Q: The target is an archaeal transcription regulator of the Lrp/AsnC family, possibly a single domain of it.

Target sequence: MVVDHARLGFTNHVFMGVDALPERYLDVGKEFRKVPEIRHAWSSSGDHMFMLELLARDNDHLQDVSDRIRKIAGVTRICPAVVKEALKGEV

Starting minibinder, 92 residues: SRVVSRIKRLFKRFRESAKGLSPELAAAIERGEELAEEFAERPELRDDPEALNGLRYFEGKLNKLEEKGDASDEEFARSAKDIVALLEAFLQ

Modelled complex:
Amino acid sequence: MVVDHARLGFTNHVFMGVDALPERYLDVGKEFRKVPEIRHAWSSSGDHMFMLELLARDNDHLQDVSDRIRKIAGVTRICPAVVKEALKGEV
Amino acid sequence: SRVVSRIKRLFKRFRESAKGLSPELAAAIERGEELAEEFAERPELRDDPEALNGLRYFEGKLNKLEEKGDASDEEFARSAKDIVALLEAFLQ
């Protein structure tokens, strides 16, 4: 059975692009491990250095998590995208 | 070494893709070539997957600059300097 994250108190499934100063690449990557709301973190070769998968309870929680990520030394940009509907596959 | 080879190829591409070789770009390329040798002397870095991932990201940026066809020397110099900054951080 696929667990619906909204039923467990998480209403926002979010993917976030993160960019950072080149000299902070390693350290920023390490800091993601300290953020419990980050379920997955990837290095990326696309539009952003990192792609994160987050779960947040609501918009206020998402804002708090986003602020903590933005404040990681060396982070220069975050670009969140809230998942609205799965068009293919499981979420 | 996968890291060393990729560093060398990226800085060769900067030299070949820029219309001119501004002093800023030339300095970044020279530093990048020096960094390839420094990485070659460090067994722990030669095939480091995190270094490869960082280089792959910046290779993507260079691909886009080359696709534009009209990227400025300043844009190439900034991209080259970003790679230098990435690599220098790994050596520390």

How does this design sit on the target?

A: It docks through helices 4 and 5. All structures and binding changes here are computed, not measured. On helix 4, Y57 lies against target S45, H48 and M49, F58 against target P22 and M49, and E50 against target L26. Binder N53 hydrogen-bonds to target S43, and binder K64 forms a salt bridge with target D47. On helix 5, D82, L86, A89 and F90 meet target P22, Y25, E23 and L26, respectively.

Q: What does the replacement S17V do in the binder's helix 1?

A: It is predicted to be harmless, with no clear gain, so the start remains the working design. Neither side chain steadily contacts the target, though binder F90 now also reaches target Y25.

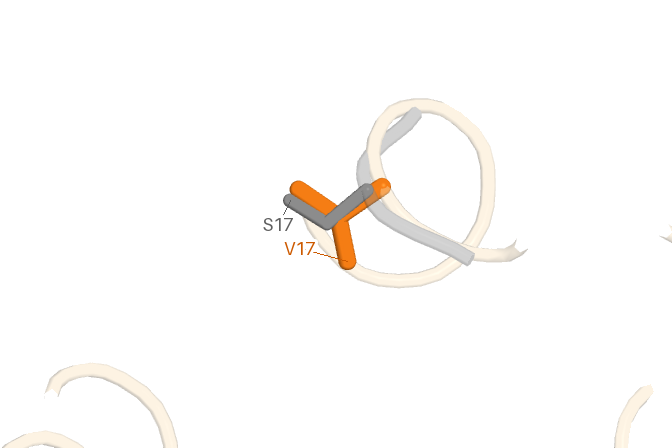
S17V, with the old side chain gray and the new one orange; target residues, blue in close-ups, are too distant to appear here. In every panel, a dashed line is a polar contact in that particular model; a bond that most other predictions lack is treated as absent in the text.

Q: What about R56F+G60F+A85V+F90V, across helices 4 and 5?

A: This variant ranks far worse. Binder R56 and G60 only graze target S45, and binder A85 skims target P22 and E23. Added bulk may crowd these spots while valine covers target L26 poorly, but there is no reliable pose to check.

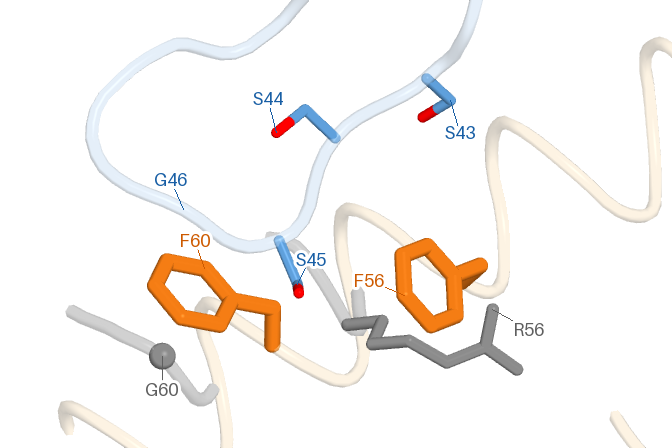
R56F+G60F beside target S43, S44, S45 and G46.

Q: And Y57E alone?

A: Predicted affinity is far lower, and the binder's placement becomes uncertain. A shorter, charged glutamate probably cannot supply the broad surface that tyrosine lays against target S45, H48 and M49.

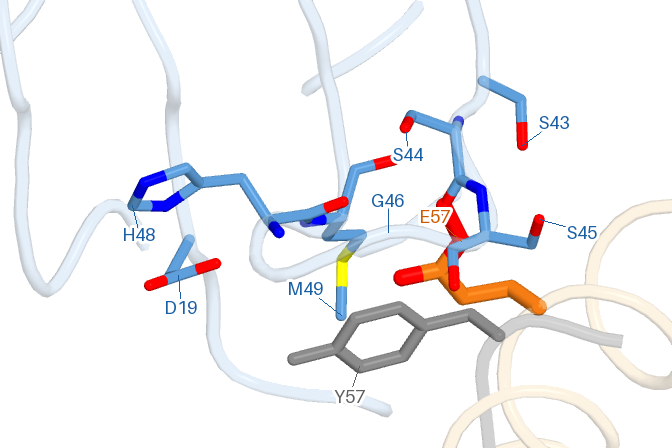
Y57E among target residues including S45, H48 and M49.

Q: How does E50D fare?

A: It ranks about the same and is not kept. Aspartate preserves the charge and, although shorter, still rests against target L26.

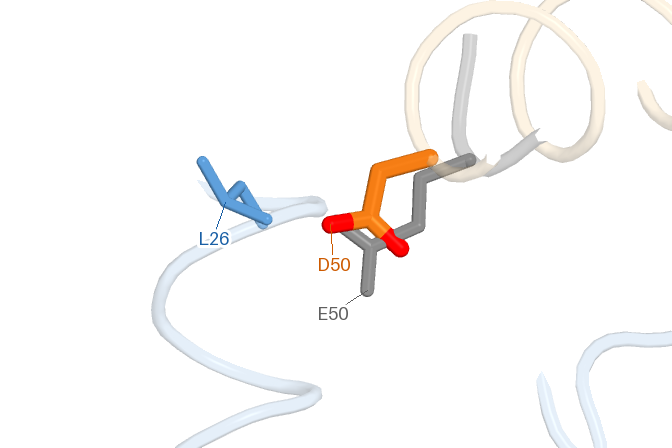
E50D next to target L26.

Q: What happens with K64Q+A89H+F90H?

A: The calculation strongly disfavors it and finds no convincing pose. Glutamine lacks the charge that pairs with target D47, while polar histidines replace nonpolar side chains at target E23 and L26. Any of these could contribute.

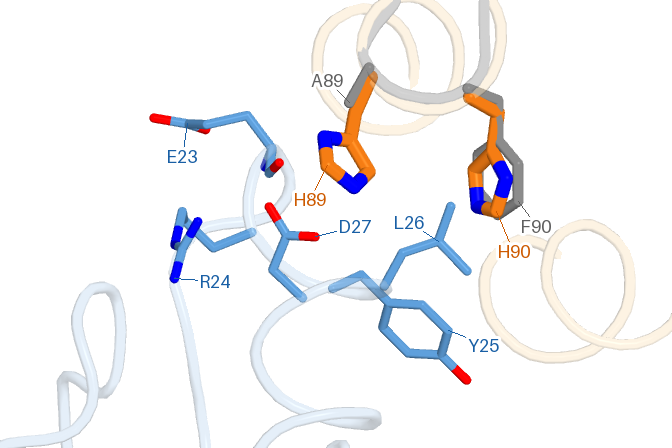
A89H+F90H laid onto the earlier pose, near target E23, Y25 and L26.

Q: And R56H+Y57F+F58A+K64G, all in helix 4?

A: They are predicted to destabilize the complex greatly, leaving its arrangement unclear. The binder gives up a ring against target P22 and M49, its charge near target D47 and its Y57 hydroxyl. Glycine may also loosen the helix.

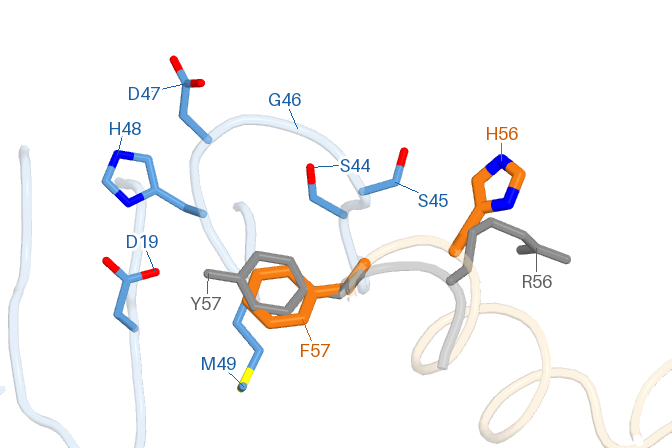
Y57F+R56H near target D19, S45, H48 and M49.

Q: Where does N53H+Y57R+L86F+A89Y rank?

A: Far worse than the working design. It alters the partners of target S43, Y25 and E23 and removes the ring against target H48 and M49. Without a trustworthy pose, these effects cannot be separated.

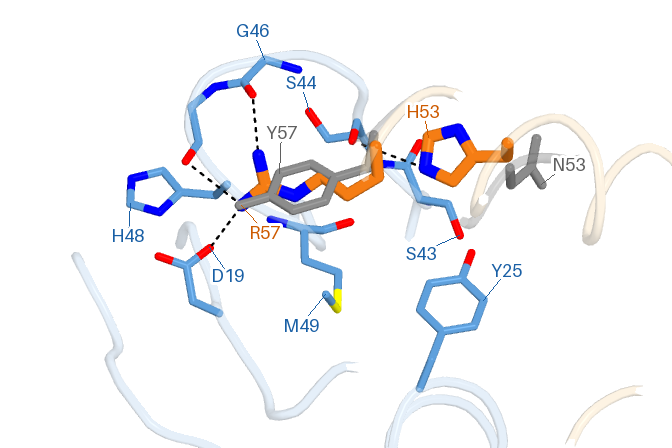
Y57R+N53H near target Y25, S43, H48 and M49.

Q: What does Y57L do?

A: It is predicted to be harmful, though less so than glutamate, and the docking is again uncertain. Leucine is hydrophobic but branched, which suggests that the patch at target S45, H48 and M49 prefers tyrosine's flat ring, its hydroxyl, or both.

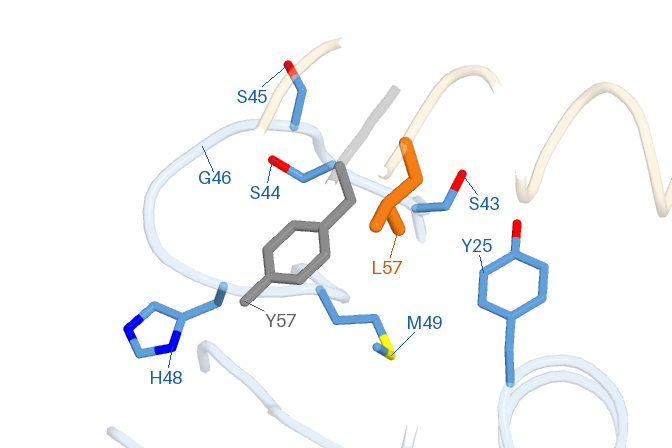
Y57L beside target S43, S45, H48 and M49.

Q: How about N53K+R56Q+F58W+F90L?

A: Predicted affinity is lower, with no dependable placement. Lysine may miss asparagine's hydrogen bond to target S43, tryptophan may crowd target P22 and M49, and leucine offers target L26 less surface.

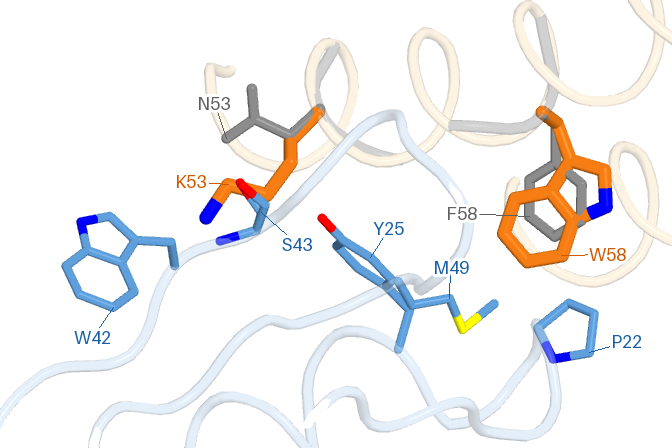
F58W+N53K superimposed on the earlier pose, with target P22, S43 and M49.

Q: And L86M, in helix 5?

A: It ranks better and becomes the working design. Leucine contacts target Y25, whereas methionine reaches both Y25 and P22, so its longer, flexible chain seems to fit this nonpolar patch more fully. The gain comes even though binder E50 leaves target L26 and binder K64 loses its salt bridge.

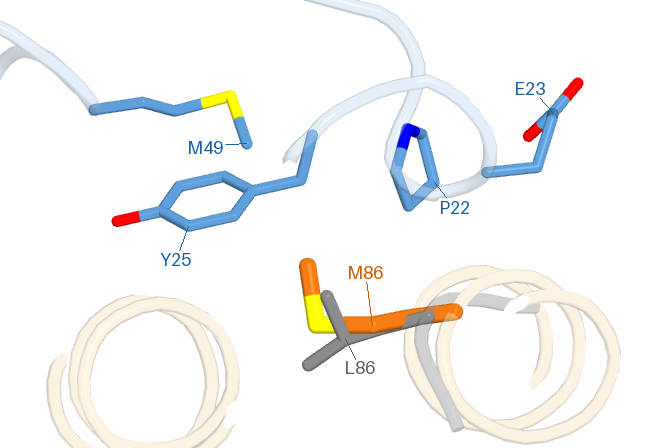
L86M with target P22, E23, Y25 and M49.

Q: What does adding R46L, in helix 3, do?

A: The calculation disfavors it. Neither residue has a lasting target contact, so the effect appears indirect. Binder E50 and K64 recover their contacts, but binder N53 loses its hydrogen bond to target S43, hinting that this bond matters more.

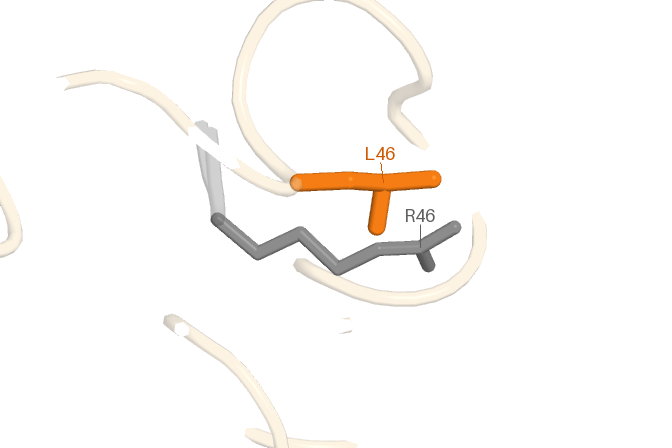
R46L, with no target residue near enough to draw.

Q: What about F58Y+A77G+R78E?

A: Predicted affinity is higher, and all three join L86M in the working design. Tyrosine keeps the ring against target P22 and M49 while adding a hydroxyl, and binder positions 77 and 78 have no steady target contact before or after. The salt bridge from binder K64 to target D47 returns, but no single replacement can be credited.

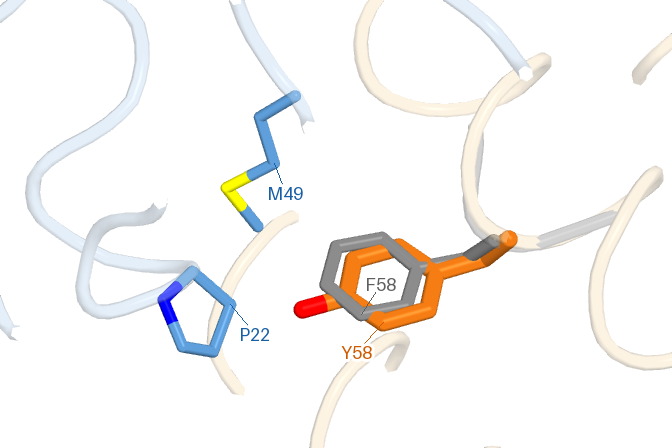
F58Y against target P22 and M49.

Q: How does E50M+Y57F+F90W compare?

A: It ranks worse. Binder E50 forms a salt bridge with target R33 in this working design, whereas methionine only brushes target Y25, L26 and F50. Both new rings keep their predecessors' partners. The lost charge pair or the missing hydroxyl might be responsible.

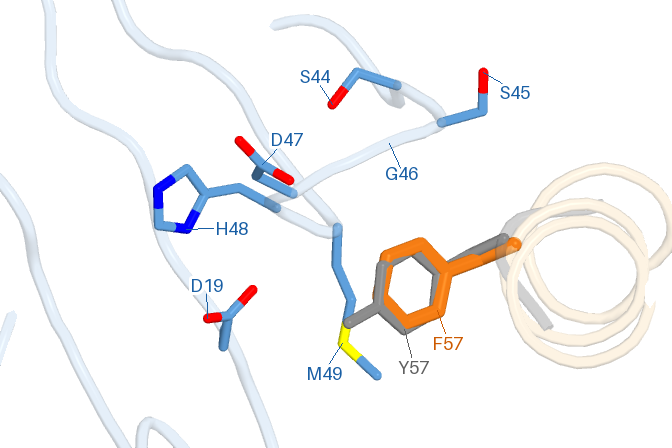
Y57F near target D19, S45, H48 and M49.

Q: And N53K+Y57F+A85L+F90D?

A: This set is predicted to be very harmful and yields no credible pose. Aspartate puts a charge where phenylalanine covers the hydrophobic target L26, a likely mismatch. The variant also changes the hydrogen-bond partner of target S43, drops the Y57 hydroxyl and adds bulk where binder A85 now meets target P22.

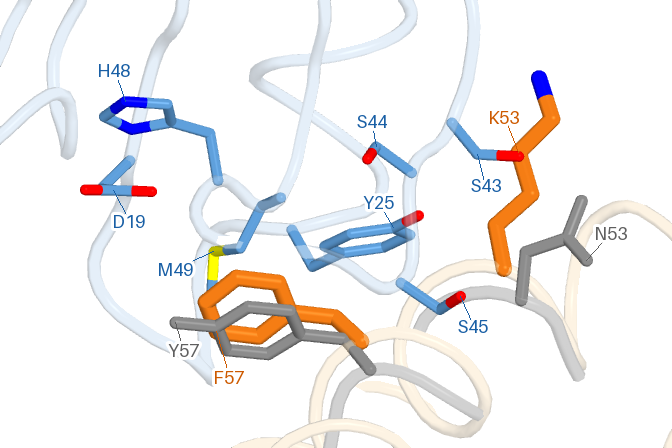
Y57F+N53K placed on the earlier pose, near target S43, H48 and M49.

Q: What comes of E34A+A51R+K64R+V84A?

A: It is predicted to stabilize the complex, and all four enter the working design. Binder R51 lies against target L26, which alanine hardly reaches. Binder R64 trades the salt bridge for hydrogen bonds to the backbone of target S45 and G46, a loop that plausibly suits arginine's several donors. Binder E50 regains target L26, and binder F90 adds target Y25. Binder positions 34 and 84 make no lasting contact, and each replacement's share is unknown.

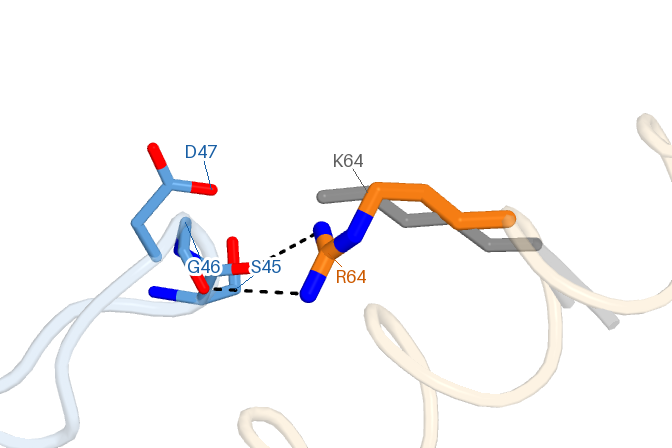
K64R beside target S45, G46 and D47.

Q: What about E50A+R51K+N53L+R56K?

A: Predicted affinity is far lower. Leucine still touches target S43 but loses the hydrogen bond, and alanine only skims target Y25 and L26, while both lysines keep the arginines' contacts. The binder shifts, and its F90 leaves target Y25. The missing hydrogen bond is a plausible cause, though not isolated.

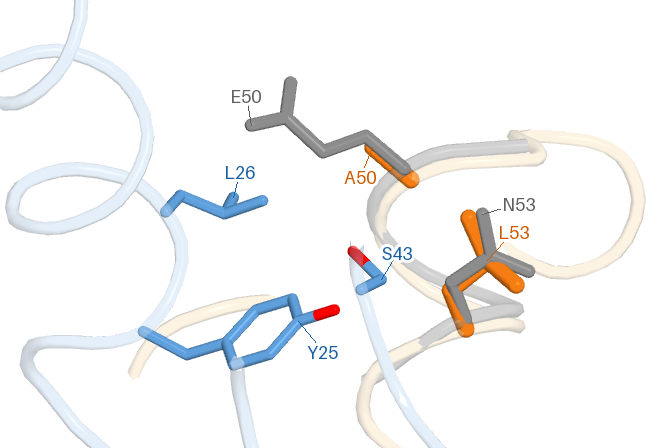
N53L+E50A with target Y25, L26 and S43.

Q: And D82Y+A85D+M86N, along helix 5?

A: It is strongly disfavored by the calculation, and the binding geometry is unresolved. All three original residues rest on target P22, and methionine also meets target Y25. Polar groups at binder positions 85 and 86 may suit that surface poorly, and tyrosine may be too bulky at 82.

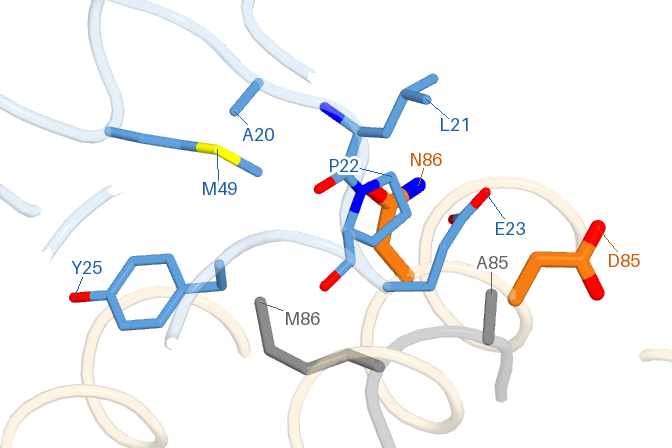
M86N+A85D overlaid on the earlier pose, near target P22, E23 and Y25.

Q: How does E50P+R56Q+A85K+F90M fare?

A: Predicted affinity is about unchanged, so the working design stays. Proline loosens contact with target L26, and glutamine grazes target S45 as arginine does. Lysine still meets target P22, while methionine retains target L26 but not Y25. These positions appear to allow some variation.

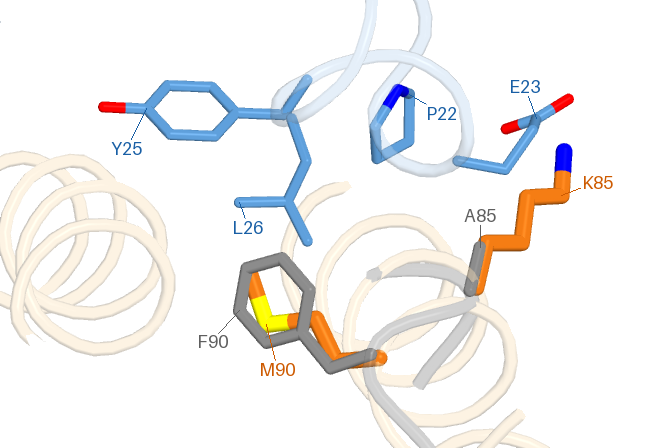
F90M+A85K with target P22, E23, Y25 and L26.

Q: What does R51I+Y58F+D82V do?

A: It ranks far worse and cannot be placed reliably. The original residues meet target L26, P22 and M49, so greater hydrophobicity is apparently not enough even beside nonpolar partners. Earlier designs dock with F58, and the contacts do not explain so large a drop.

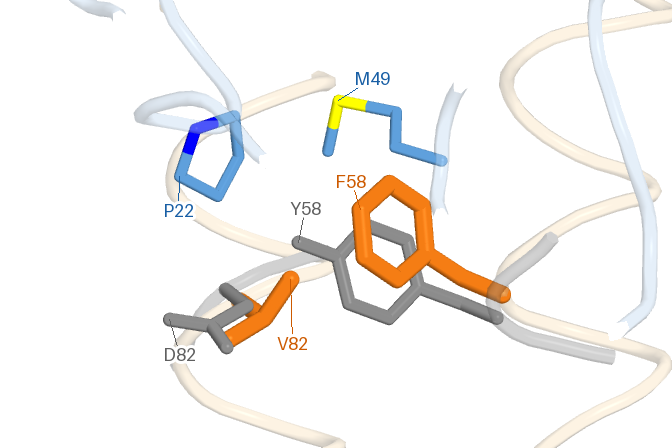
Y58F+D82V near target P22 and M49.

Q: Which design is best overall?

A: The one carrying E34A+A51R+F58Y+K64R+A77G+R78E+V84A+L86M. It ranks far better than the start, and its interface is predicted with confidence.

Final sequence: SRVVSRIKRLFKRFRESAKGLSPELAAAIERGEALAEEFAERPELRDDPERLNGLRYYEGKLNRLEEKGDASDEEFGESAKDIAAMLEAFLQ

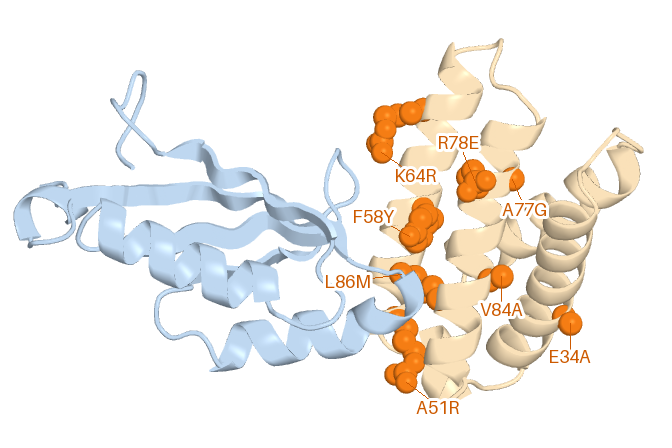
The final complex, with the target pale blue, the binder pale orange and side chains that differ from the start as orange spheres.

Q: What does this target want from a binder?

A: The predictions favor an aromatic center on helix 4, with Y57 against target S45, H48 and M49, and Y58 against target P22 and M49. Beside it they favor a flexible methionine at binder position 86, spanning target P22 and Y25, the only gain traced to a single replacement. Polar contacts flank this center: binder N53 bonds to target S43, and binder R64 to the backbone of target S45 and G46. Binder R51 and F90 cover target L26, while binder D82, A85 and A89 line target P22 and E23. Support for R51, Y58 and R64 comes only from combined replacements.

Binder positions 50, 56, 85 and 90 tolerate some change, though 90 seems best kept large and nonpolar. The predictions argue against glutamate or leucine at 57 and, less directly, against losing the hydrogen bond at 53 or putting short polar side chains at 85 and 86.